User: The target is a phosphoesterase from Alteromonadales.

Target sequence: MKLLIASDIHGCAHATKQLLKHFVDGKFDYLVLLGDLLNHGPRNPLPLGYDPQTTAALLNQYADRIIAVRGNCDSEVDQALLAFPITADYNHLLLDGRRWFLSHGHLYSPDMMPALSDNDLFCYGHFHVPKIDLQPSHRIFNPGSITMPREGHPATFGCYADKTLKIIRLDDGEIIEQDALN

Starting minibinder: MKEKEFKELKLVIDKIVKDELKLIKELYNGNVKFRYMLEDDGEYIKLIAENKDGKEIWQFDMSIEEAKERIKQ

Modelled complex:
């Protein structure tokens, strides 16, 4: 199972095209989207290439291979544009002997986690900051934002393959960080 | 802010989100209200969509600074 993991697209069609090229070229099985897909988000600068309708059309080409959760900027209007469900406040994966708890990061966060076992992985977005921190009893992963990175980070997405998590730079596919999910 | 300047800023917003406004009107059979407002001590212009119960169902905002830059285009 090979997953591409992305978050906080905020309607940037240009970044979405780049992400989907990685999805196809890398022969990923599923695209996991951690919310804030189409709306630019309150107080954010408008991203270059902001085009929610085109972003939705691009993502819809892969609708049967997308697993998503609701971000704080995702509305009923956004759901009407998307051919896959985006309304779940959280989701679960059962993968390689481990539960993944998927949340955008606004309802659950590293500072306010749900009840998880020591082996579970908490995946989130919202903060636009990539992170891999796989400490015993506290395993967290944030792919960053493909559109609006913060704190001096580049635009990034995540990858899971061969029991390894990676943070990958959107523009050129460089691995910025990786760690084994054991 | 002058009324004429505010109207120009609204037009910037309208051009950016025209397809979303059309979609929202269709989804709600025209039972939606759109309102413009200034926020953060006049630093942002915001457009919201409200359903018939007054609930915000969609929003878009932009800093006045960015909106003014787009008027020049």
């Amino acid at each position: 199972m090979k997953l591409l993991i992305a978050s906080d697209i905020h309607g940037c069609a240009h970044a979405t095209k780049q992400l989907l090229k990685h999805f196809v070229d890398g022969k990923f099985d599923y695209l996991v989207l951690l919310g804030d897909l189409l709306n630019h988000g309150p107080r954010n600068p408008l991203p270059l290439g902001y085009d929610p309708q085109t972003t939705a059309a691009l993502l819809n080409q892969y609708a049967d291979r997308i697993i998503a959760v609701r971000g704080n900027c995702d509305s009923e209007v956004d759901q009407a544009l998307l051919a896959f469900p985006i309304t779940a406040d959280y989701n679960h994966l059962l993968l390689d002997g481990r539960r993944w708890f998927l949340s955008h990061g606004h309802l659950y966060s590293p500072d306010m986690m749900p009840a998880l076992s020591d082996n579970d992985l908490f995946c989130y977005g919202h903060f636009h900051v990539p992170k891999i921190d796989l400490q015993p009893s506290h395993r967290i992963f944030n792919p960053g934002s493909i559109t609006m990175p913060r704190e001096g980070h580049p635009a990034t997405f995540g990858c899971y393959a061969d029991k390894t998590l990676k943070i990958i730079r959107l523009d050129d596919g460089e691995i910025i960080e990786q760690d084994a999910l054991n | 802010m002058k009324e004429k300047e505010f109207k120009e800023l609204k037009l910037v917003i309208d051009k950016i989100v025209k397809d979303e406004l059309k979609l929202i009107k269709e989804l709600y059979n025209g039972n939606v209200k759109f309102r413009y407002m200034l926020e953060d001590d006049g630093e942002y212009i915001k457009l919201i969509a409200e359903n018939k119960d007054g609930k915000e169902i969609w929003q878009f905002d932009m800093s006045i600074e960015e909106a003014k830059e787009r008027i020049k285009q």

Advisor: Every structure here, and every rise, fall or lack of change in affinity, is computed rather than measured.

User: What happens with tyrosine in place of the binder's Glu39 and valine in place of Asp61?

Advisor: Predicted affinity is far lower. Both acidic strand residues formed salt bridges with target Arg43, and neither replacement can. Val61 keeps its backbone hydrogen bond to target His40, but Tyr39 only grazes Pro42, so little seems to offset the lost charge pairs.

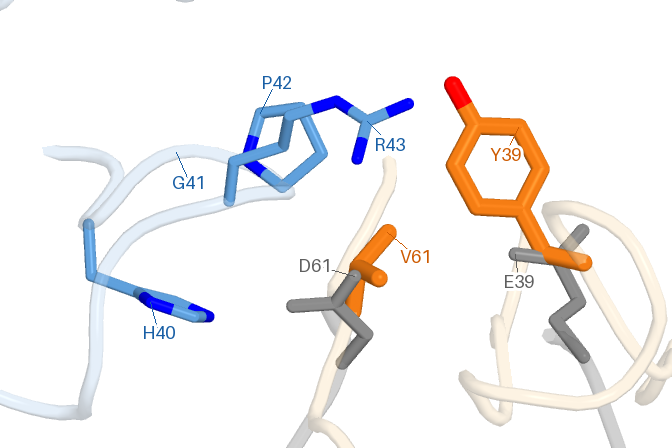
Valine in place of Asp61 and tyrosine in place of Glu39 near target His40 to Arg43, with old side chains gray, new ones orange and target residues blue. The close-ups each come from a single predicted structure, whose polar contacts are dashed; the text goes by what most predictions agree on, which may be fewer bonds.

User: And tyrosine in place of Ile24, proline in place of Asp40 and asparagine in place of Gln59?

Advisor: A large predicted loss, with no reliable bound pose. The original residues touched target Val77, Arg43 and Asn39, respectively, so three separate contacts are at risk.

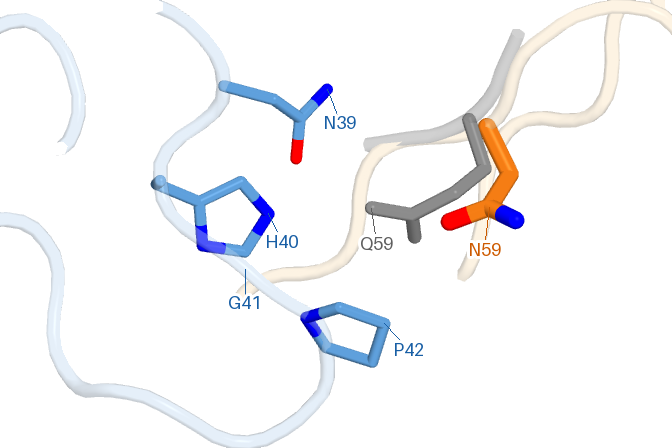
Asparagine in place of Gln59, overlaid on the earlier pose, near target Asn39 to Pro42.

User: What about methionine in place of Glu20 and tryptophan in place of Gln59?

Advisor: Predicted affinity is higher, making this the running best. Met20, in the first helix, keeps target Pro52 and also reaches Gln53 and Leu81. Trp59, on the third strand, gives up a side-chain hydrogen bond but lies against target Asn39, Gly41 and Pro42. Both plausibly bury more surface. Binder Lys55 also gains a salt bridge to target Glu76.

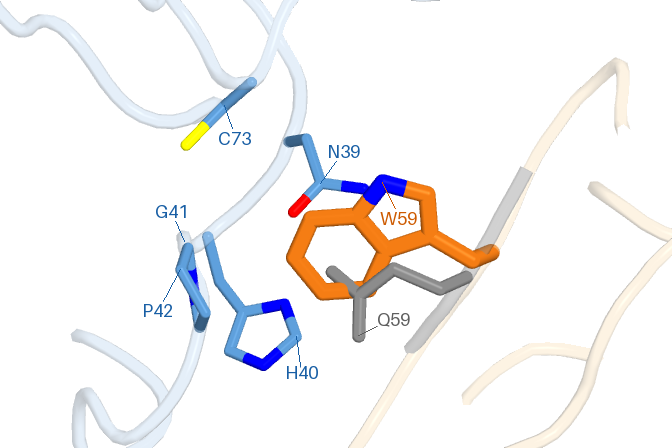
Tryptophan in place of Gln59, with target Asn39 to Pro42 and Cys73.

User: Glycine in place of Leu23, phenylalanine in place of Ile57 and tyrosine in place of Glu66?

Advisor: Predicted affinity falls steeply, and the placement is uncertain. Glycine removes the side chain that met target Gln53 and Leu81 and may loosen the helix, while phenylalanine could crowd target Glu76 and Val77.

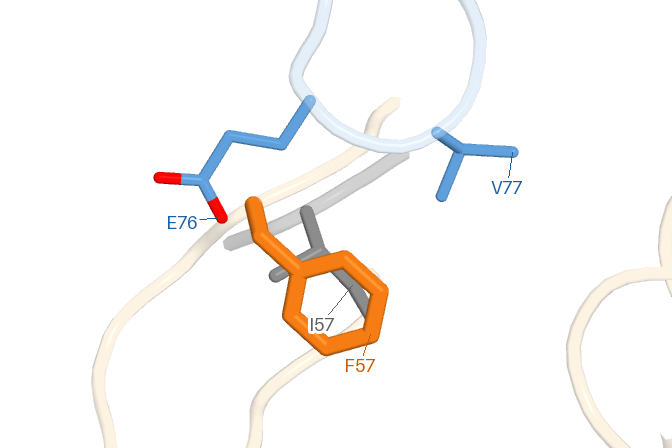
Phenylalanine in place of Ile57, beside target Glu76 and Val77.

User: How about phenylalanine in place of Leu23, valine in place of Ile57 and valine in place of Ile64?

Advisor: This step is a predicted gain and becomes the running best. Phe23 covers target Val77, Ala80 and Leu81, a nonpolar patch suited to a broad ring. Val57 still rests on target Glu76 and Val77, and position 64 stays off the interface. The credit cannot be divided here.

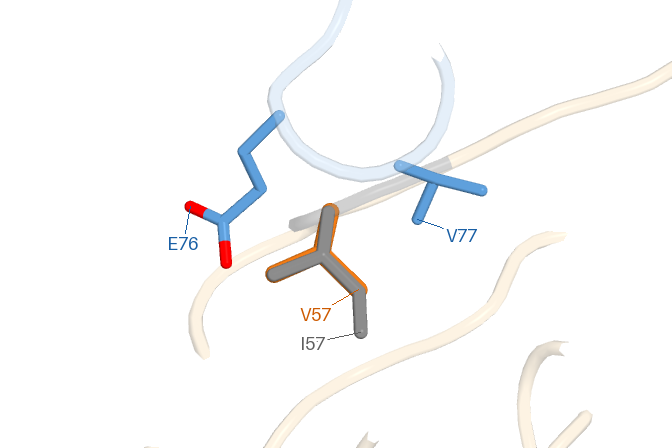
Valine in place of Ile57, beside target Glu76 and Val77.

User: Arginine in place of Asp19, with glutamine in place of Glu66?

Advisor: The predicted loss is large. Arg19 adds a salt bridge to target Asp51 and a hydrogen bond to Gln53. However, Gln66, in the second helix, loses glutamate's hydrogen bond to the backbone of target Leu46, and binder Glu39 parts from target Arg43. Extra polar contacts need not bring a net benefit.

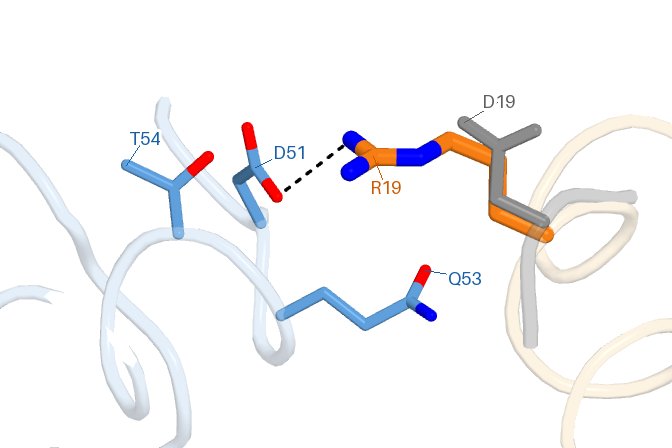
Arginine in place of Asp19, near target Asp51, Gln53 and Thr54.

User: Leucine in place of Asp19, with tryptophan in place of Asp40?

Advisor: Predicted affinity is much lower, and no dependable complex emerges. Asp19 hardly reached the target, whereas Asp40, in a loop, paired with target Arg43, making that lost charge the likelier cause.

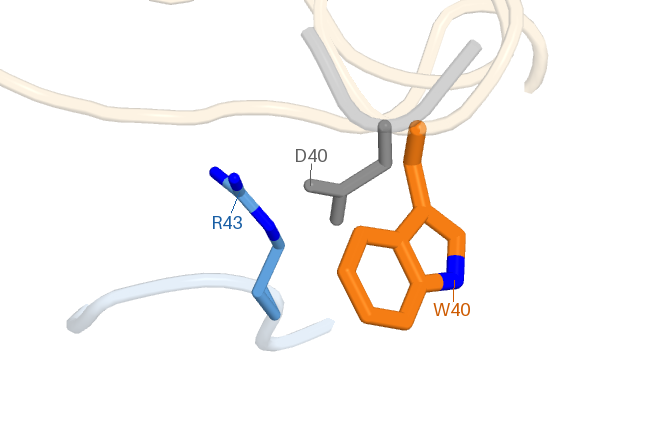
Tryptophan in place of Asp40, overlaid on the earlier pose, near target Arg43.

User: What comes of asparagine in place of Val17 and tyrosine in place of Asp61?

Advisor: A predicted gain, and both mutations join the running best. Tyr61 keeps the backbone bond to target His40 and lies against Gly41 and Pro42, though binder positions 61 and 39 lose their salt bridges to target Arg43. Aromatic rings pack well on proline, which may compensate. Position 17 makes no lasting target contact.

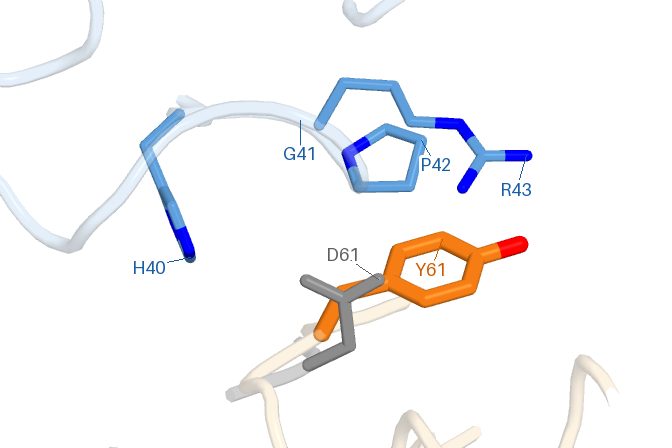
Tyrosine in place of Asp61, along target His40 to Arg43.

User: Isoleucine in place of Val57, with valine in place of Glu66?

Advisor: Predicted affinity drops sharply. Ile57 still touches target Ser75, Glu76 and Val77 but loses the backbone bond to Val77. Val66 loses a faint contact with target Pro45 and Leu46. These small shifts hardly explain so large a drop.

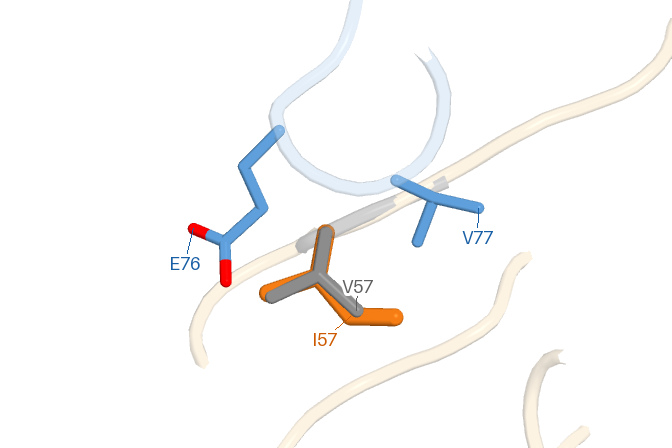
Isoleucine in place of Val57, beside target Glu76 and Val77.

User: Alanine in place of Phe23 and aspartate in place of Tyr28?

Advisor: These bring a large predicted loss. Alanine is too short to cover target Val77, Ala80 and Leu81, and Asp28 loses tyrosine's hydrogen bond to target Glu76. Both loosen the first helix's hold on the target helix.

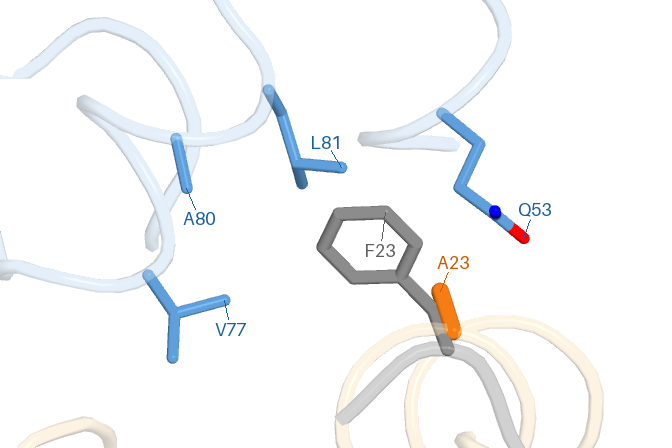
Alanine in place of Phe23, with target Gln53, Val77, Ala80 and Leu81.

User: Isoleucine in place of Tyr44 and leucine in place of Glu66?

Advisor: Predicted affinity is lower. Both old residues only skimmed the target, while Ile44, on the second strand, now meets target Pro42 and Leu66 meets Pro45. But binder Phe60 leaves target Leu46, and Tyr61 loses its backbone bond to target His40, perhaps outweighing the new packing.

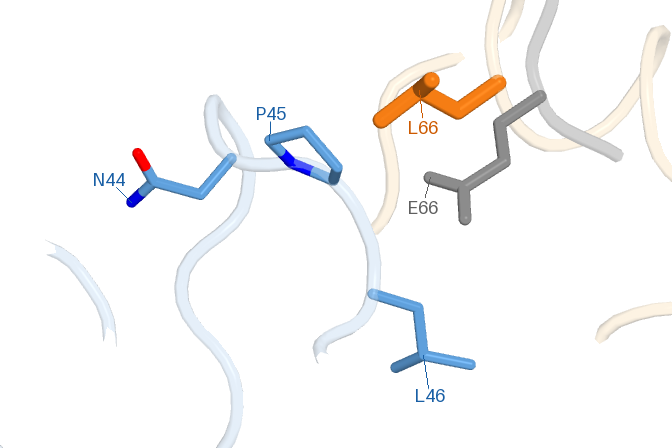
Leucine in place of Glu66, near target Asn44, Pro45 and Leu46.

User: Methionine in place of Phe23 and proline in place of Leu27?

Advisor: The result is a large predicted loss, without a trustworthy pose. The ring is gone, and proline, replacing a leucine that touched target Ala80, probably distorts the helix because it lacks a backbone NH.

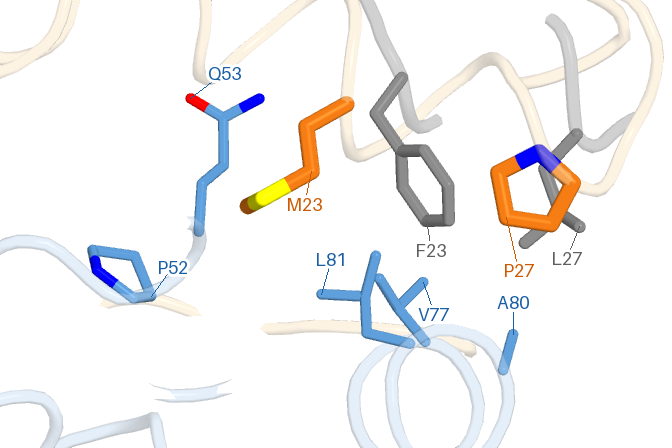
Methionine in place of Phe23 and proline in place of Leu27, near target Val77, Ala80 and Leu81.

User: Valine in place of Leu27, alanine in place of Val57 and tyrosine in place of Arg70?

Advisor: Predicted affinity is far lower, with the binder's position unresolved. Shorter side chains at 27 and 57 may weaken packing on target Ala80, Glu76 and Val77. Arg70 only brushed target Leu46.

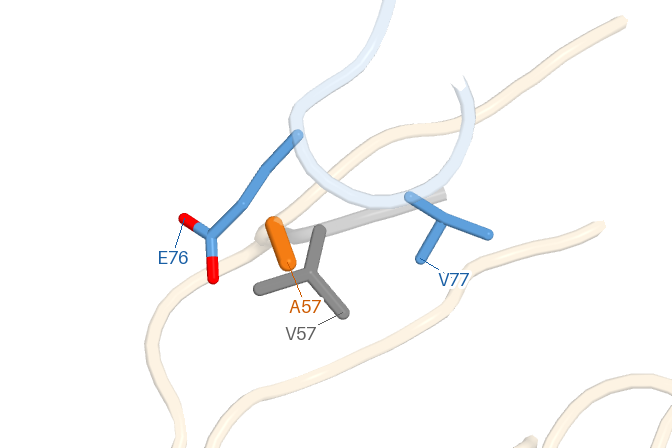
Alanine in place of Val57, overlaid on the earlier pose, beside target Glu76 and Val77.

User: Phenylalanine in place of Asp19 and leucine in place of Phe23?

Advisor: That is a predicted loss. Phe19 gains packing on target Gln53 and Leu81, but Leu23 reaches only Leu81, losing Val77 and Ala80. A ring one helical turn away apparently cannot substitute.

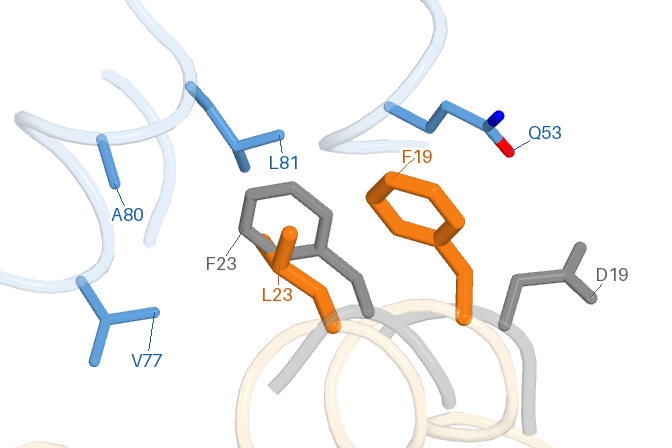
Leucine in place of Phe23 and phenylalanine in place of Asp19, with target Gln53, Val77, Ala80 and Leu81.

User: Phenylalanine in place of Asp19 again, now with methionine in place of Tyr61?

Advisor: Predicted affinity is about unchanged, so the running best stands. Phe19 packs as before, and Met61 keeps the backbone bond to target His40 while touching Pro42 and Arg43. Binder Glu39 regains its salt bridge, but Val57 loses its backbone bonds, so the changes may cancel.

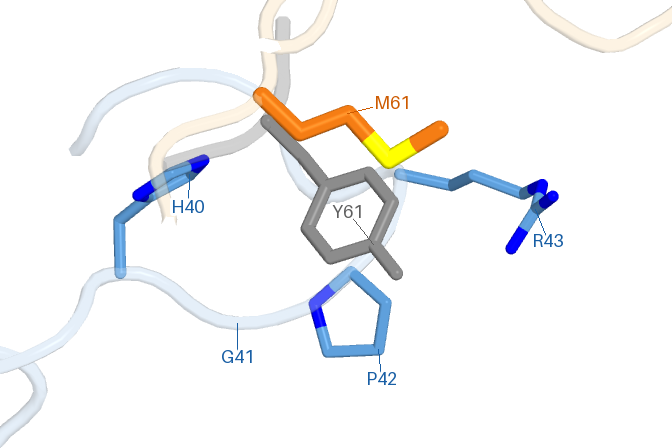
Methionine in place of Tyr61, along target His40 to Arg43.

User: Methionine in place of Phe23, glutamate in place of Asp40 and aspartate in place of Val57?

Advisor: Predicted affinity goes down. Glu40 preserves the salt bridge to target Arg43, but Met23 retains only target Leu81. Asp57 keeps backbone bonds, yet stops packing on target Val77 and puts a like charge beside Glu76.

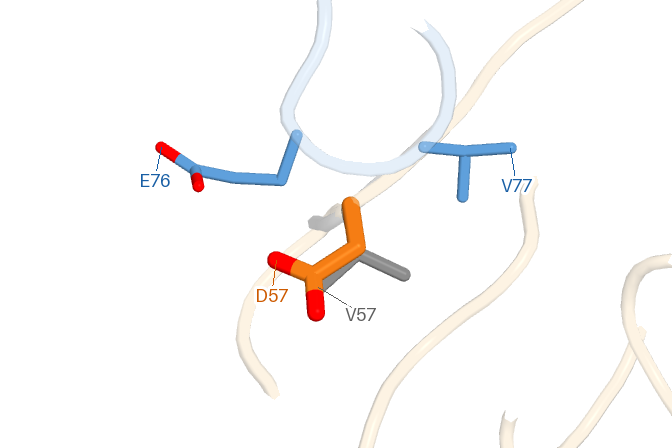
Aspartate in place of Val57, beside target Glu76 and Val77.

User: Isoleucine in place of Tyr44 and phenylalanine in place of Trp58?

Advisor: The pair gives a predicted loss. Ile44 drops a marginal contact with target Arg43, and Phe58, on the third strand, still touches target Val77. The smaller ring may bury less, but the contacts give no clear explanation.

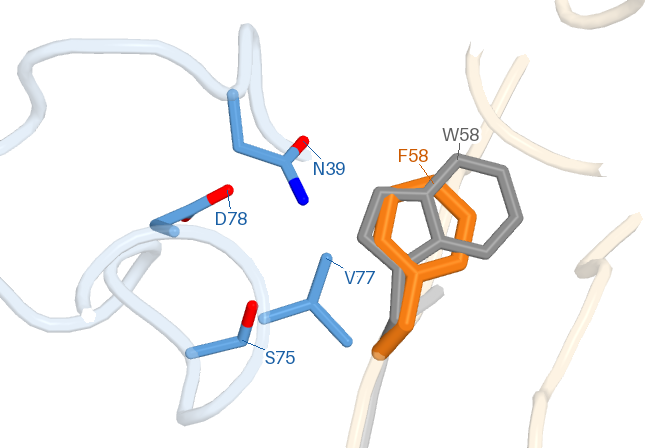
Phenylalanine in place of Trp58, with target Asn39, Ser75, Val77 and Asp78.

User: Isoleucine in place of Met20, phenylalanine in place of Trp58 and aspartate in place of Glu66?

Advisor: Predicted affinity is much lower. Ile20 trades target Pro52 for Val77 and a backbone bond to Gln53, Phe58 stays on target Val77, and Asp66 only grazes target Pro45. No single cause stands out.

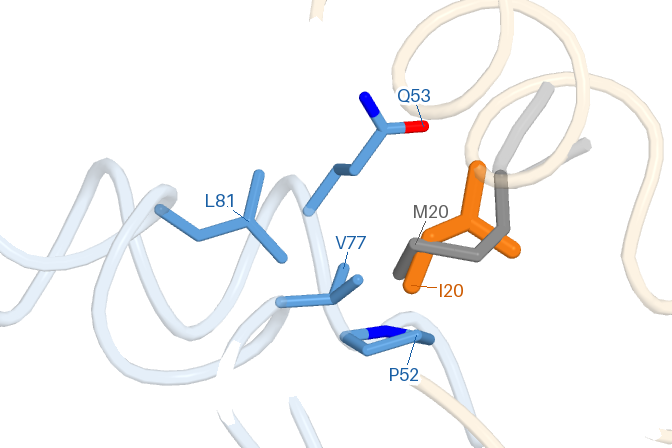
Isoleucine in place of Met20, with target Pro52, Gln53, Val77 and Leu81.

User: Which design is best overall?

Advisor: The one carrying Asn17, Met20, Phe23, Val57, Trp59, Tyr61 and Val64. Its predicted affinity is far higher than the start's, and its interface is confidently modelled.

Final sequence: MKEKEFKELKLVIDKINKDMLKFIKELYNGNVKFRYMLEDDGEYIKLIAENKDGKEVWWFYMSVEEAKERIKQ

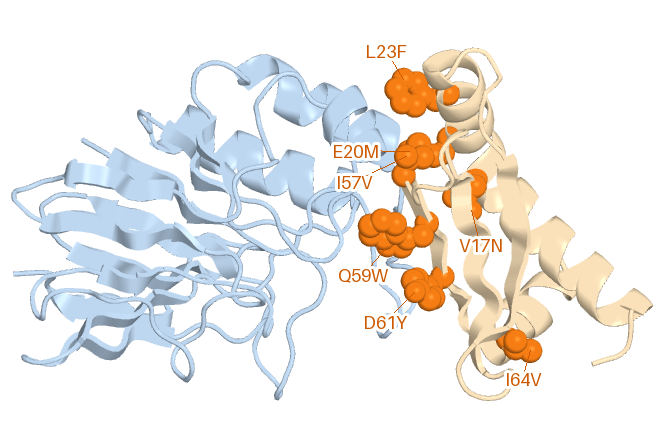
The final complex, with the target pale blue, the binder pale orange and side chains that differ from the start as orange spheres.

User: What does this target want from a binder?

Advisor: The predictions favor nonpolar side chains along the binder's first helix: Ile16 on target Leu46 and Tyr50, Met20 on Pro52 and Leu81, and Phe23, Ile24 and Leu27 over Val77, Ala80 and Leu81.

On the third strand, they favor compact Val57 followed by aromatics at 58 to 61, with backbone hydrogen bonds to target Asn39, His40, Ser75 and Val77. Methionine may also serve at 61. Around this core, an acid at binder position 40 pairs with target Arg43, while binder Tyr28 and Lys55 engage target Glu76.

They argue against shrinking Phe23 or Trp58, placing proline in the first helix, putting an acid at 57, removing the acid at 40, or replacing Glu66 despite its faint contact. Since mutations always came in groups, each of these preferences is an inference.